Mutating an antibody Fv against a Rieske domain protein

The target is a Rieske domain-containing protein from Nitrososphaerota: MKTSLKENDVKEGKLVKVGIDKKSIVLTRVTGKLYAMDSVCSHKGGPLEQGKLEGYNLICPWHGGHFDIRNAKASPSTHWVTDLHSYPVSVDSADGKISVDTG

The starting antibody has these heavy-chain and light-chain variable domains: VH: EVQLVESGGGLVQPGGSLRLSCAASGYTIDYDIIHWVRQAPGKGLEWIGGILMDDGRTIFSPKFKGRFTISADTSKNTAYLQMNSLRAEDTAVYYCARDGPWSGFDYWGQGTLVTVSS VL: DIQMTQSPSSLSASVGDRVTITCRASSSDIYNSVHWYQQKPGKAPKLLIYSASTLQSGVPSRFSGSRSGTDFTLTISSLQPEDFATYYCQQYYSGYTFGQGTKVEIK

Computed backbone of the complex, before any changes:
């Protein structure tokens, strides 16, 4: 699914929320590479796009659940959260827009 | 203004039990985690565990999991540390502290002393 | 199960000196997930720095934090008499583990 965002709209370390195919998704860039995962925390629905990204560790702003942005796996150290879904990201060569593969 | 006040410390015999309270004030109930940290006389800080105040889930240091329990009464904005089968090495000042997800333990109580001695 | 090895365990310095305290994490994957605290005798700890390098509100700018790999450093650029205290690092990546503490004594 193509977003309305161009590749350069997602800055290094910045969290950007998009809605795609009835999913709420957070996009970010870490060391130049784009990543996408569910934006709704698995615990109480906290908004992960308002969280903090420390390296690959995405921290929910509500109860501090930890997720790996690369694969959306929940950290066992914050056991109140469970794994979310990550999604492949690509950039359309024709218009430079970001596409997220939601399956 | 956020304030945390511990209470319930005192002298207890080995094998005894004690419940500590951490009363929070200056508050809106939020996504706070309240932690318990102890410090034996002349020693460093030791994290025991914490509780998500809005749903009662707990997290523990592996050392203390199963030894102590943590609970909360959200109507009183109070967290509790229940300590059972106390031993001399549990003698310490016990602090409670408030945590933000990445902003650190920014508010601490004054501490309450627990002495385990026959 | 992340350990924080803090060094030195104590040091003595004069007013105006630059003081450096280091914590080393036992794991390479904790990113910036370290806080620093100051504790004066008979008092609760006070948060100085969070997320390795962000200064807590109200903390003097002579305090700073940095990270290099698994080494986290607290620096006091010009030691003041009120800086006599014990300093602790704390990782928050997996659980909450404190370093052993560094006692700073003023000559």
């Amino acid at each position: 699914m193509k977003t309305s965002l161009k590749e350069n709209d997602v800055k290094e370390g910045k969290l950007v929320k998009v809605g795609i195919d009835k999913k709420s998704i957070v996009l970010t860039r870490v060391t130049g590479k784009l990543y996408a995962m569910d934006s709704v925390c698995s615990h109480k629905g906290g908004p992960l796009e308002q969280g903090k990204l420390e390296g690959y560790n995405l921290i929910c702003p509500w109860h501090g659940g930890h997720f790996d942005i690369r694969n959306a796996k929940a950290s066992p150290s914050t056991h109140w959260v469970t794994d979310l879904h990550s999604y492949p990201v690509s950039v359309d060569s024709a218009d430079g827009k970001i596409s997220v593969d939601t399956g | 203004e956020v304030q945390l006040v511990e209470s319930g410390g005192g002298l207890v015999q080995p094998g005894g039990s004690l419940r500590l309270s951490c009363a929070a004030s200056g508050y809106t109930i939020d996504y706070d985690i309240i932690h318990w940290v102890r410090q034996a006389p002349g020693k460093g800080l030791e994290w025991i565990g914490g509780i998500l105040m809005d749903d009662g889930r707990t997290i523990f240091s592996p050392k203390f999991k199963g030894r102590f329990t943590i609970s909360a009464d959200t109507s009183k904005n109070t967290a509790y540390l229940q300590m059972n089968s106390l031993r001399a090495e549990d003698t310490a000042v016990y602090y409670c502290a408030r945590d933000g997800p990445w902003s650190g333990f920014d508010y601490w109580g004054q501490g309450t002393l627990v002495t385990v001695s026959s | 199960d992340i350990q924080m090895t803090q060094s030195p365990s104590s040091l003595s310095a004069s007013v105006g000196d630059r003081v450096t305290i280091t914590c080393r994490a036992s794991s390479s994957d904790i990113y910036n997930s370290v806080h620093w605290y100051q504790q004066k005798p008979g008092k609760a700890p006070k948060l100085l720095i969070y997320s390795a390098s962000t200064l807590q509100s109200g903390v003097p700018s002579r305090f700073s934090g940095s990270r290099s790999g698994t080494d986290f450093t607290l620096t006091i650029s010009s030691l003041q008499p009120e800086d006599f205290a014990t300093y602790y690092c704390q990782q928050y990546y997996s659980g909450y583990t404190f370093g052993q503490g560094t006692k700073v004594e003023i000559k």

The heavy chain meets target H43, K44, H79 and W80, the P61 to G64 loop, and the surface around K52 and I59. The light chain surrounds target E54 and reaches N57 and H66. Numbering is sequential along each chain, rather than following an antibody scheme.

All structures and binding changes here are computed by a model, not measured. Each mutant is built from and compared with the parent, the best design so far.

The first mutant is heavy-chain T58->S/light-chain Y31->Q. T58 hydrogen-bonds to target H79 through backbone, and Y31 lies against target E54, G55 and N57. Once these mutations are made, the predicted grip is far looser than the parent's. S58 only grazes H79, Q31 trades ring packing for a hydrogen bond to the target Y56 backbone, and light-chain Y93 loses its bond to target H66. A new salt bridge from heavy-chain D54 to target K44 apparently cannot compensate.

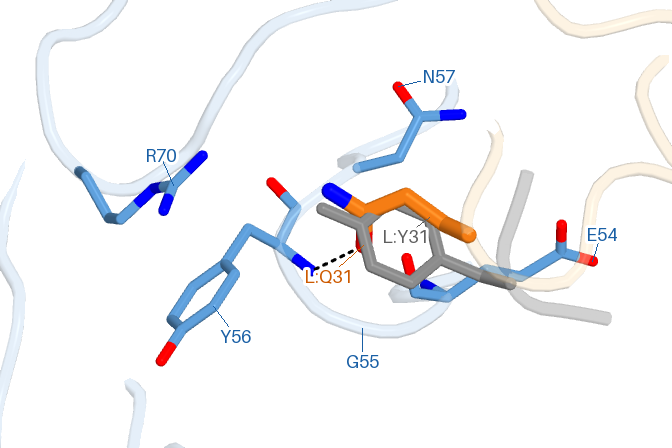
Light-chain Y31->Q beside target E54, G55, Y56 and N57, with the old side chain gray, the new one orange and the target blue. Dashes in these pictures mark polar contacts in a single prediction; the text follows the consensus of the predictions, so the two can differ.

Heavy-chain D55->S/P101->D changes an aspartate that hydrogen-bonds to target H43 and touches K44, and a proline resting on target P61 and G64. Predicted binding suffers badly, and the model cannot place the antibody reliably. Losing a negative charge near lysine could be responsible, as could burying one against proline.

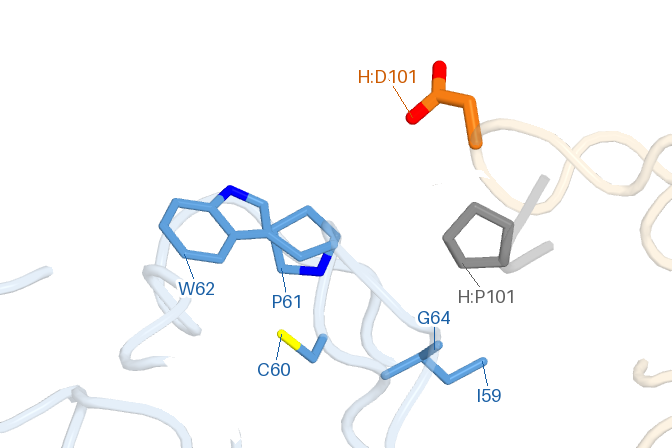
Heavy-chain P101->D, overlaid on the parent's pose, near target P61, W62 and G64.

In heavy-chain L52->I/light-chain G95->Y, the leucine sits against target H63 and W80, while the glycine hardly reaches target S77. The pair is predicted to be favorable and becomes the parent. I52 keeps the same partners and Y95 now leans on S77. Filling empty space may explain the gain, though isoleucine could also fit better.

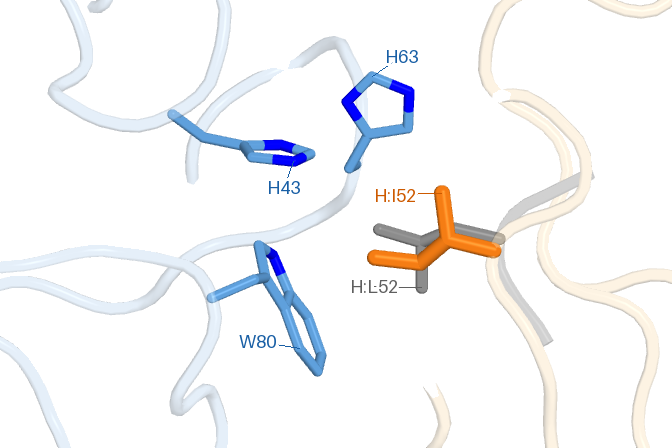
Heavy-chain L52->I with target H43, H63 and W80.

Heavy-chain Y31->L/light-chain S51->K replaces a tyrosine lying on target W62 and H63 and a serine hydrogen-bonded to target K52 and E54. This variant is a far weaker predicted binder than the parent, with no dependable docking. A long, positive side chain may crowd and repel K52, and leucine offers less surface than tyrosine.

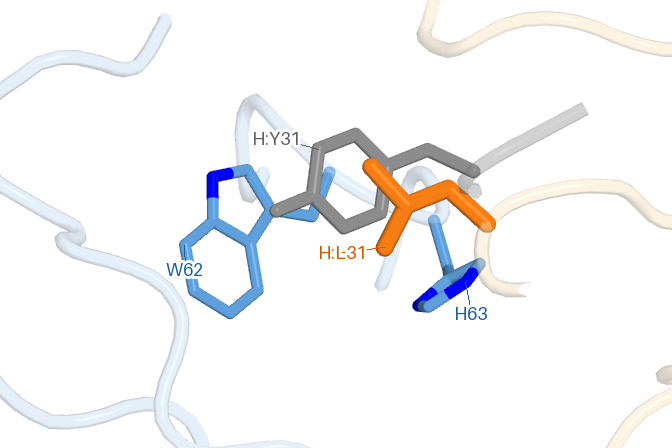
Heavy-chain Y31->L beside target W62 and H63.

Heavy-chain Y31->Q/light-chain S51->A alters the same ring and hydroxyl. With these changes, the antibody is expected to hold on far more loosely, and its placement is again uncertain. Alanine can neither crowd nor repel, so if position 51 is responsible, the missing hydroxyl probably matters.

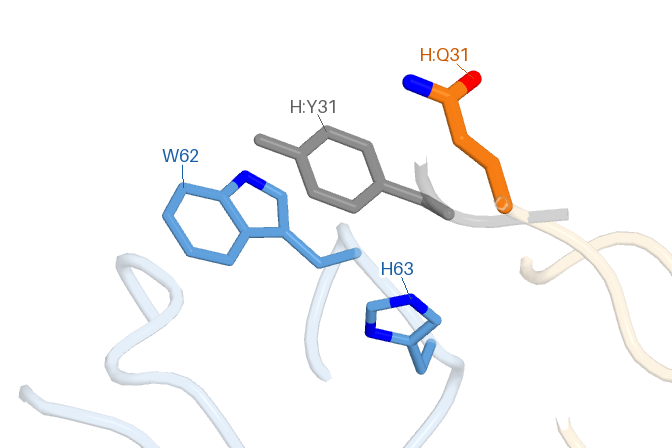
Heavy-chain Y31->Q beside target W62 and H63.

Heavy-chain P101->I/light-chain Y93->W revisits the proline on target P61 and G64, along with a tyrosine that touches target N57 and bonds to H66 through backbone. Modelled binding drops sharply, and no clear arrangement emerges. Proline may hold its loop in shape, or tryptophan may be too broad here.

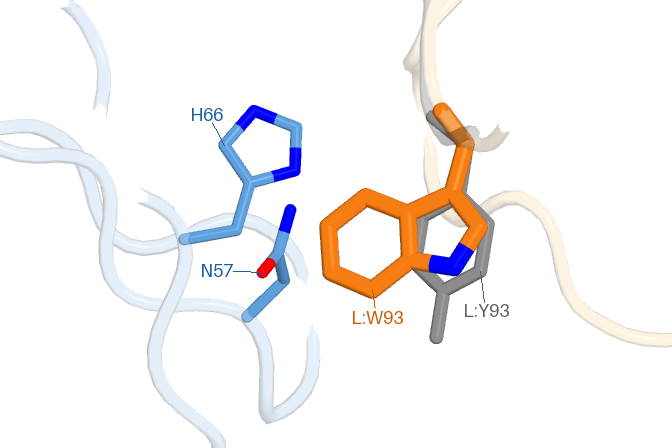
Light-chain Y93->W, overlaid on the parent's pose, with target N57 and H66.

Heavy-chain T58->K/light-chain N32->G involves the threonine with a backbone bond to target H79 and an asparagine at the fringe of target E54. The combination is predicted to be highly unfavorable, leaving the docking unresolved. The old contacts explain little, though glycine might loosen the loop around E54.

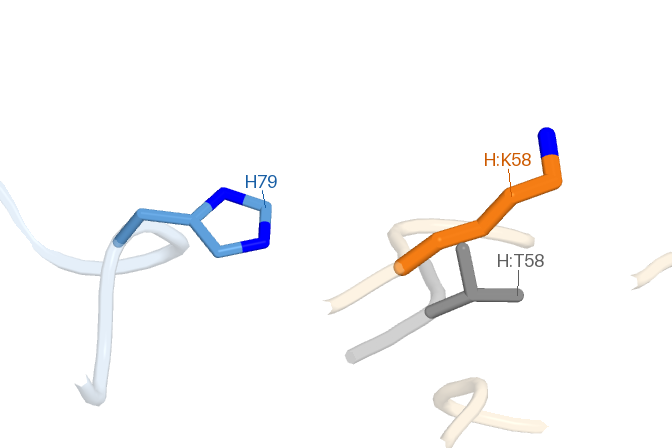
Heavy-chain T58->K next to target H79.

In light-chain D29->E/S94->Y, the aspartate has no consistent target contact and the serine just brushes target S77. This variant is a stronger predicted binder and takes over as parent. Y94 settles against target P76 and S77, while E29 still has no steady partner. Light-chain N32 now touches target E54, and light-chain Y31 leaves target N57. An aromatic ring stacks well on proline, making Y94 the likelier contributor.

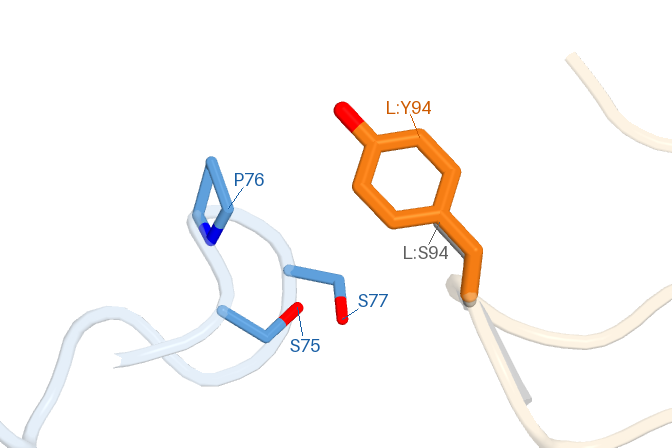
Light-chain S94->Y with target S75, P76 and S77.

Heavy-chain D54->Q/light-chain S51->D replaces an aspartate that touches and hydrogen-bonds to target H63, plus the serine bridging target K52 and E54. Once both are in place, the computed grip is far looser and the antibody's position is unclear. D51 may repel E54, although Q54 could share the blame. Every mutant so far lacking S51 fares badly, suggesting that its small hydroxyl suits this mixed-charge spot.

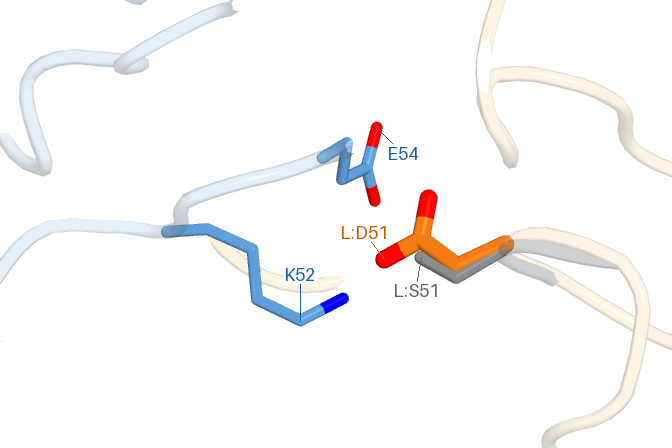
Light-chain S51->D, overlaid on the parent's pose, near target K52 and E54.

Heavy-chain R57->D/G100->R changes an arginine lying against target W80 and a glycine with no regular target contact. Predicted binding improves, and this mutant becomes the parent. D57 stays on W80 and adds a hydrogen bond to target H43, while R100 finds no lasting partner. Shedding a positive charge near H43 and K44 may help, but an indirect effect of R100 is also possible.

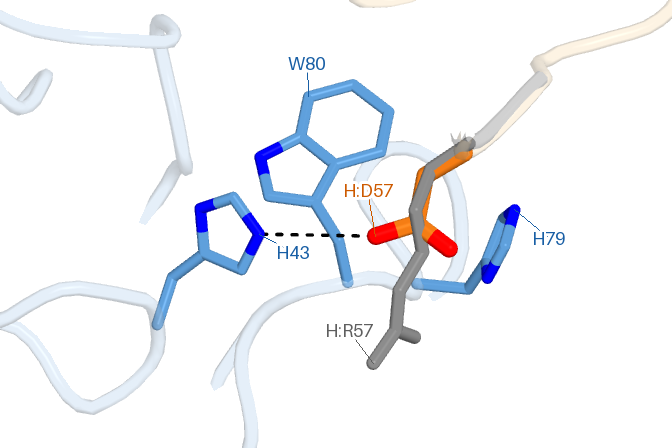
Heavy-chain R57->D among target H43, H79 and W80.

Heavy-chain D54->E/light-chain Y93->R lengthens the acid bonded to target H63 and replaces the ring beside target N57 and H66. The pair is roughly neutral for predicted binding, so the parent stays. Heavy-chain E54 keeps the hydrogen bond but not the packing, and light-chain Y94 slips off target P76. R93 retains tyrosine's contacts, probably because its long stem can pack and the H66 bond uses backbone.

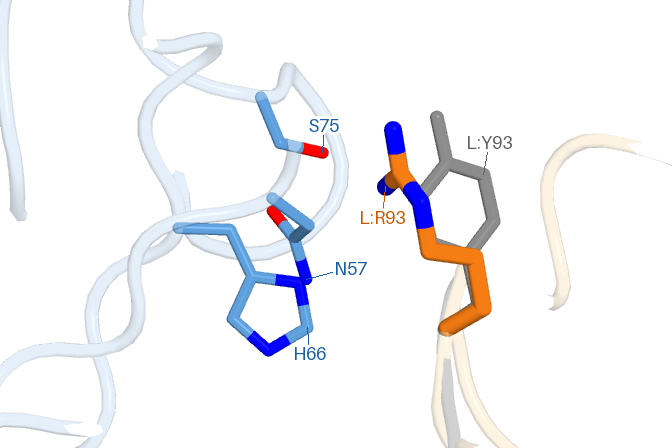
Light-chain Y93->R with target N57, H66 and S75.

Heavy-chain Y31->L/I33->L changes the residues resting on target W62 and H63 and on target W80, respectively. This variant is little different from the parent in predicted binding and is set aside. L31 keeps its partners, L33 only skims H63 and W80, and light-chain N32 loses touch with target E54. Since leucine is tolerated at 31 here, S51->K looks the likelier cause of the earlier loss, although the parent has since changed.

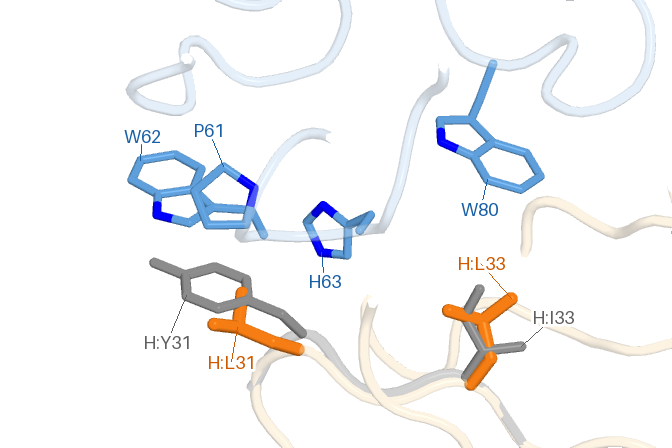
Heavy-chain Y31->L/I33->L with target P61, W62, H63 and W80.

Heavy-chain D57->S/light-chain Y92->R replaces the aspartate at target H43 and W80 and a tyrosine that packs and hydrogen-bonds with target E54. The expected grip is about as tight as before, and the parent is retained. S57 makes only faint contact, while R92 forms a salt bridge with E54. Light-chain N32 and S51 lose their hold on E54, and light-chain Y31 leaves target Y56, so gains and losses may cancel.

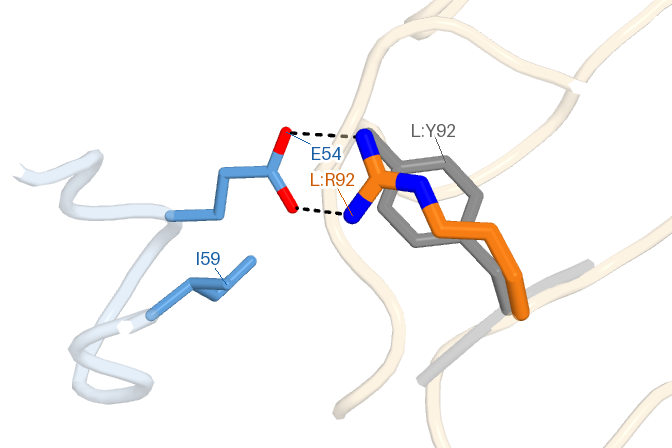
Light-chain Y92->R near target E54 and I59.

Heavy-chain W102->L/light-chain Y95->V shrinks a tryptophan spread across target G51, K52, I59 and P61, and the tyrosine on target S77. Predicted binding suffers. L102 keeps those neighbors and adds a backbone bond to K52, and heavy-chain P101 gains target H63, but V95 scarcely reaches S77. Heavy-chain I33 and D57 also leave target W80, and light-chain Y94 leaves target P76. The smaller side chains probably fill the interface less well.

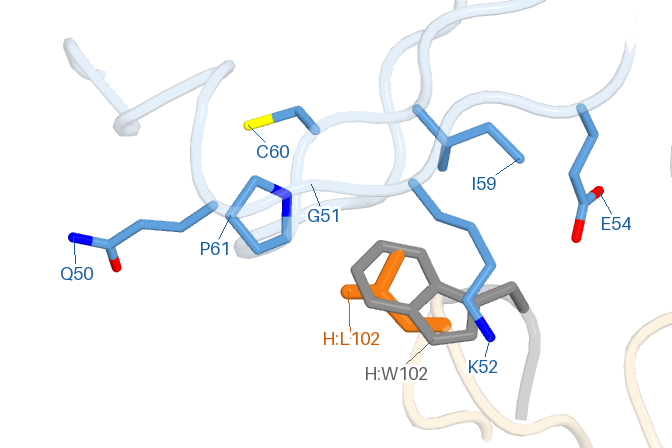
Heavy-chain W102->L with target G51, K52, I59 and P61.

Heavy-chain D99->F/light-chain Y94->D changes an aspartate without a steady target partner and the ring on target P76 and S77. The model finds this strongly unfavorable for binding. F99 merely grazes target H63, heavy-chain D54 stops packing there, and D94 hardly meets S77. The loss fits a useful role for Y94, though F99 may also disturb its own loop.

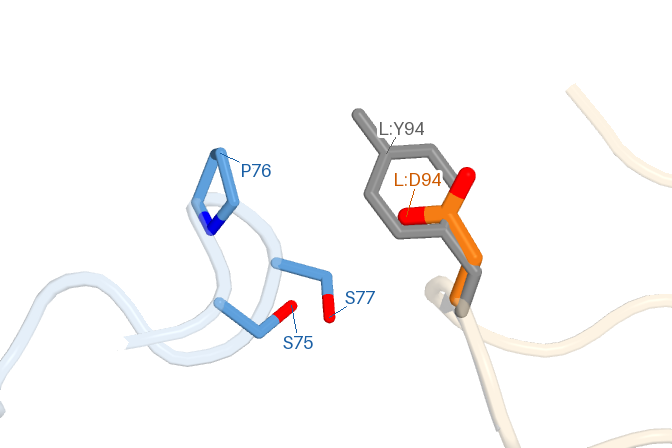
Light-chain Y94->D with target S75, P76 and S77.

Heavy-chain P101->K/W102->G replaces the neighbors that together cover target G51, K52, I59, P61 and G64. This variant is a far weaker predicted binder than the parent. K101 keeps only P61, and G102 is left with a trace of contact to K52. A rigid, bulky loop tip becomes flexible and probably leaves this nonpolar patch uncovered.

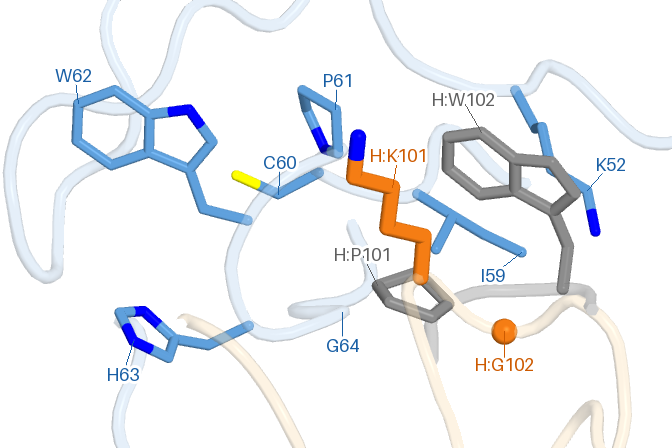
Heavy-chain P101->K/W102->G facing target K52, I59, P61 and G64.

Heavy-chain I52->L/light-chain S33->Y restores the original residue against target H63 and W80 and enlarges a serine hydrogen-bonded to target E54. After these mutations, the predicted hold is far looser, with no trustworthy placement. The starting antibody docks with L52, so suspicion falls on Y33, which may not fit beside E54.

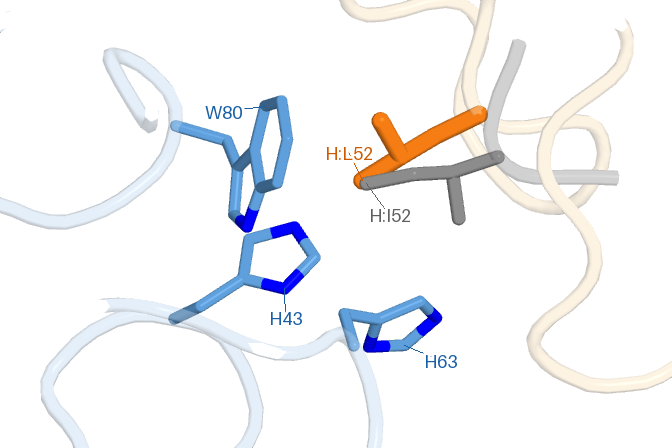
Heavy-chain I52->L with target H43, H63 and W80.

The best design carries heavy-chain L52->I/R57->D/G100->R and light-chain D29->E/S94->Y/G95->Y. It is predicted to bind far better than the starting antibody, with a confidently modelled interface. Its sequence is: VH: EVQLVESGGGLVQPGGSLRLSCAASGYTIDYDIIHWVRQAPGKGLEWIGGIIMDDGDTIFSPKFKGRFTISADTSKNTAYLQMNSLRAEDTAVYYCARDRPWSGFDYWGQGTLVTVSS VL: DIQMTQSPSSLSASVGDRVTITCRASSSEIYNSVHWYQQKPGKAPKLLIYSASTLQSGVPSRFSGSRSGTDFTLTISSLQPEDFATYYCQQYYYYYTFGQGTKVEIK

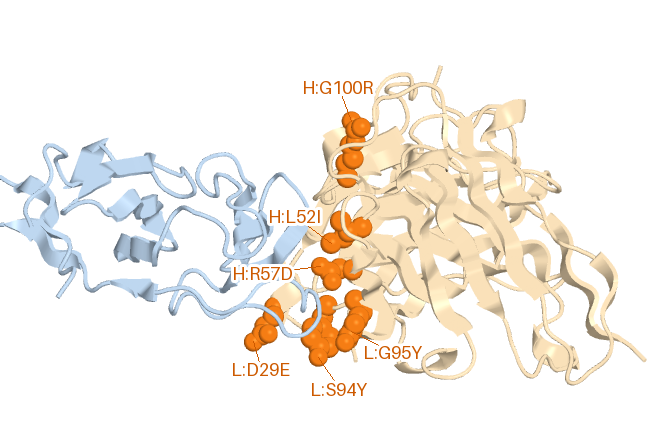
The final complex, with the target pale blue, the antibody pale orange and the side chains that differ from the start as orange spheres.

Because mutations come in pairs, the preferences at single positions remain inferences. On the heavy chain, the predictions favor P101 and a large W102 over target I59 and P61, nonpolar side chains at 31, 33 and 52 against target W62, H63 and W80, and T58 beside target H79. Acids at 54, 55 and 57 suit target H63, H43 and K44, although 57 appears less demanding.

On the light chain, they favor small hydroxyls at 33 and 51, tyrosine at 31, and tyrosine or arginine at 92, all around target E54. Position 93 accepts tyrosine or arginine beside target N57 and H66, and tyrosines at 94 and 95 cover target P76 and S77. The predictions argue against replacing either serine near E54, giving up heavy-chain P101, or shrinking the rings at heavy-chain 102 and light-chain 31, 94 and 95.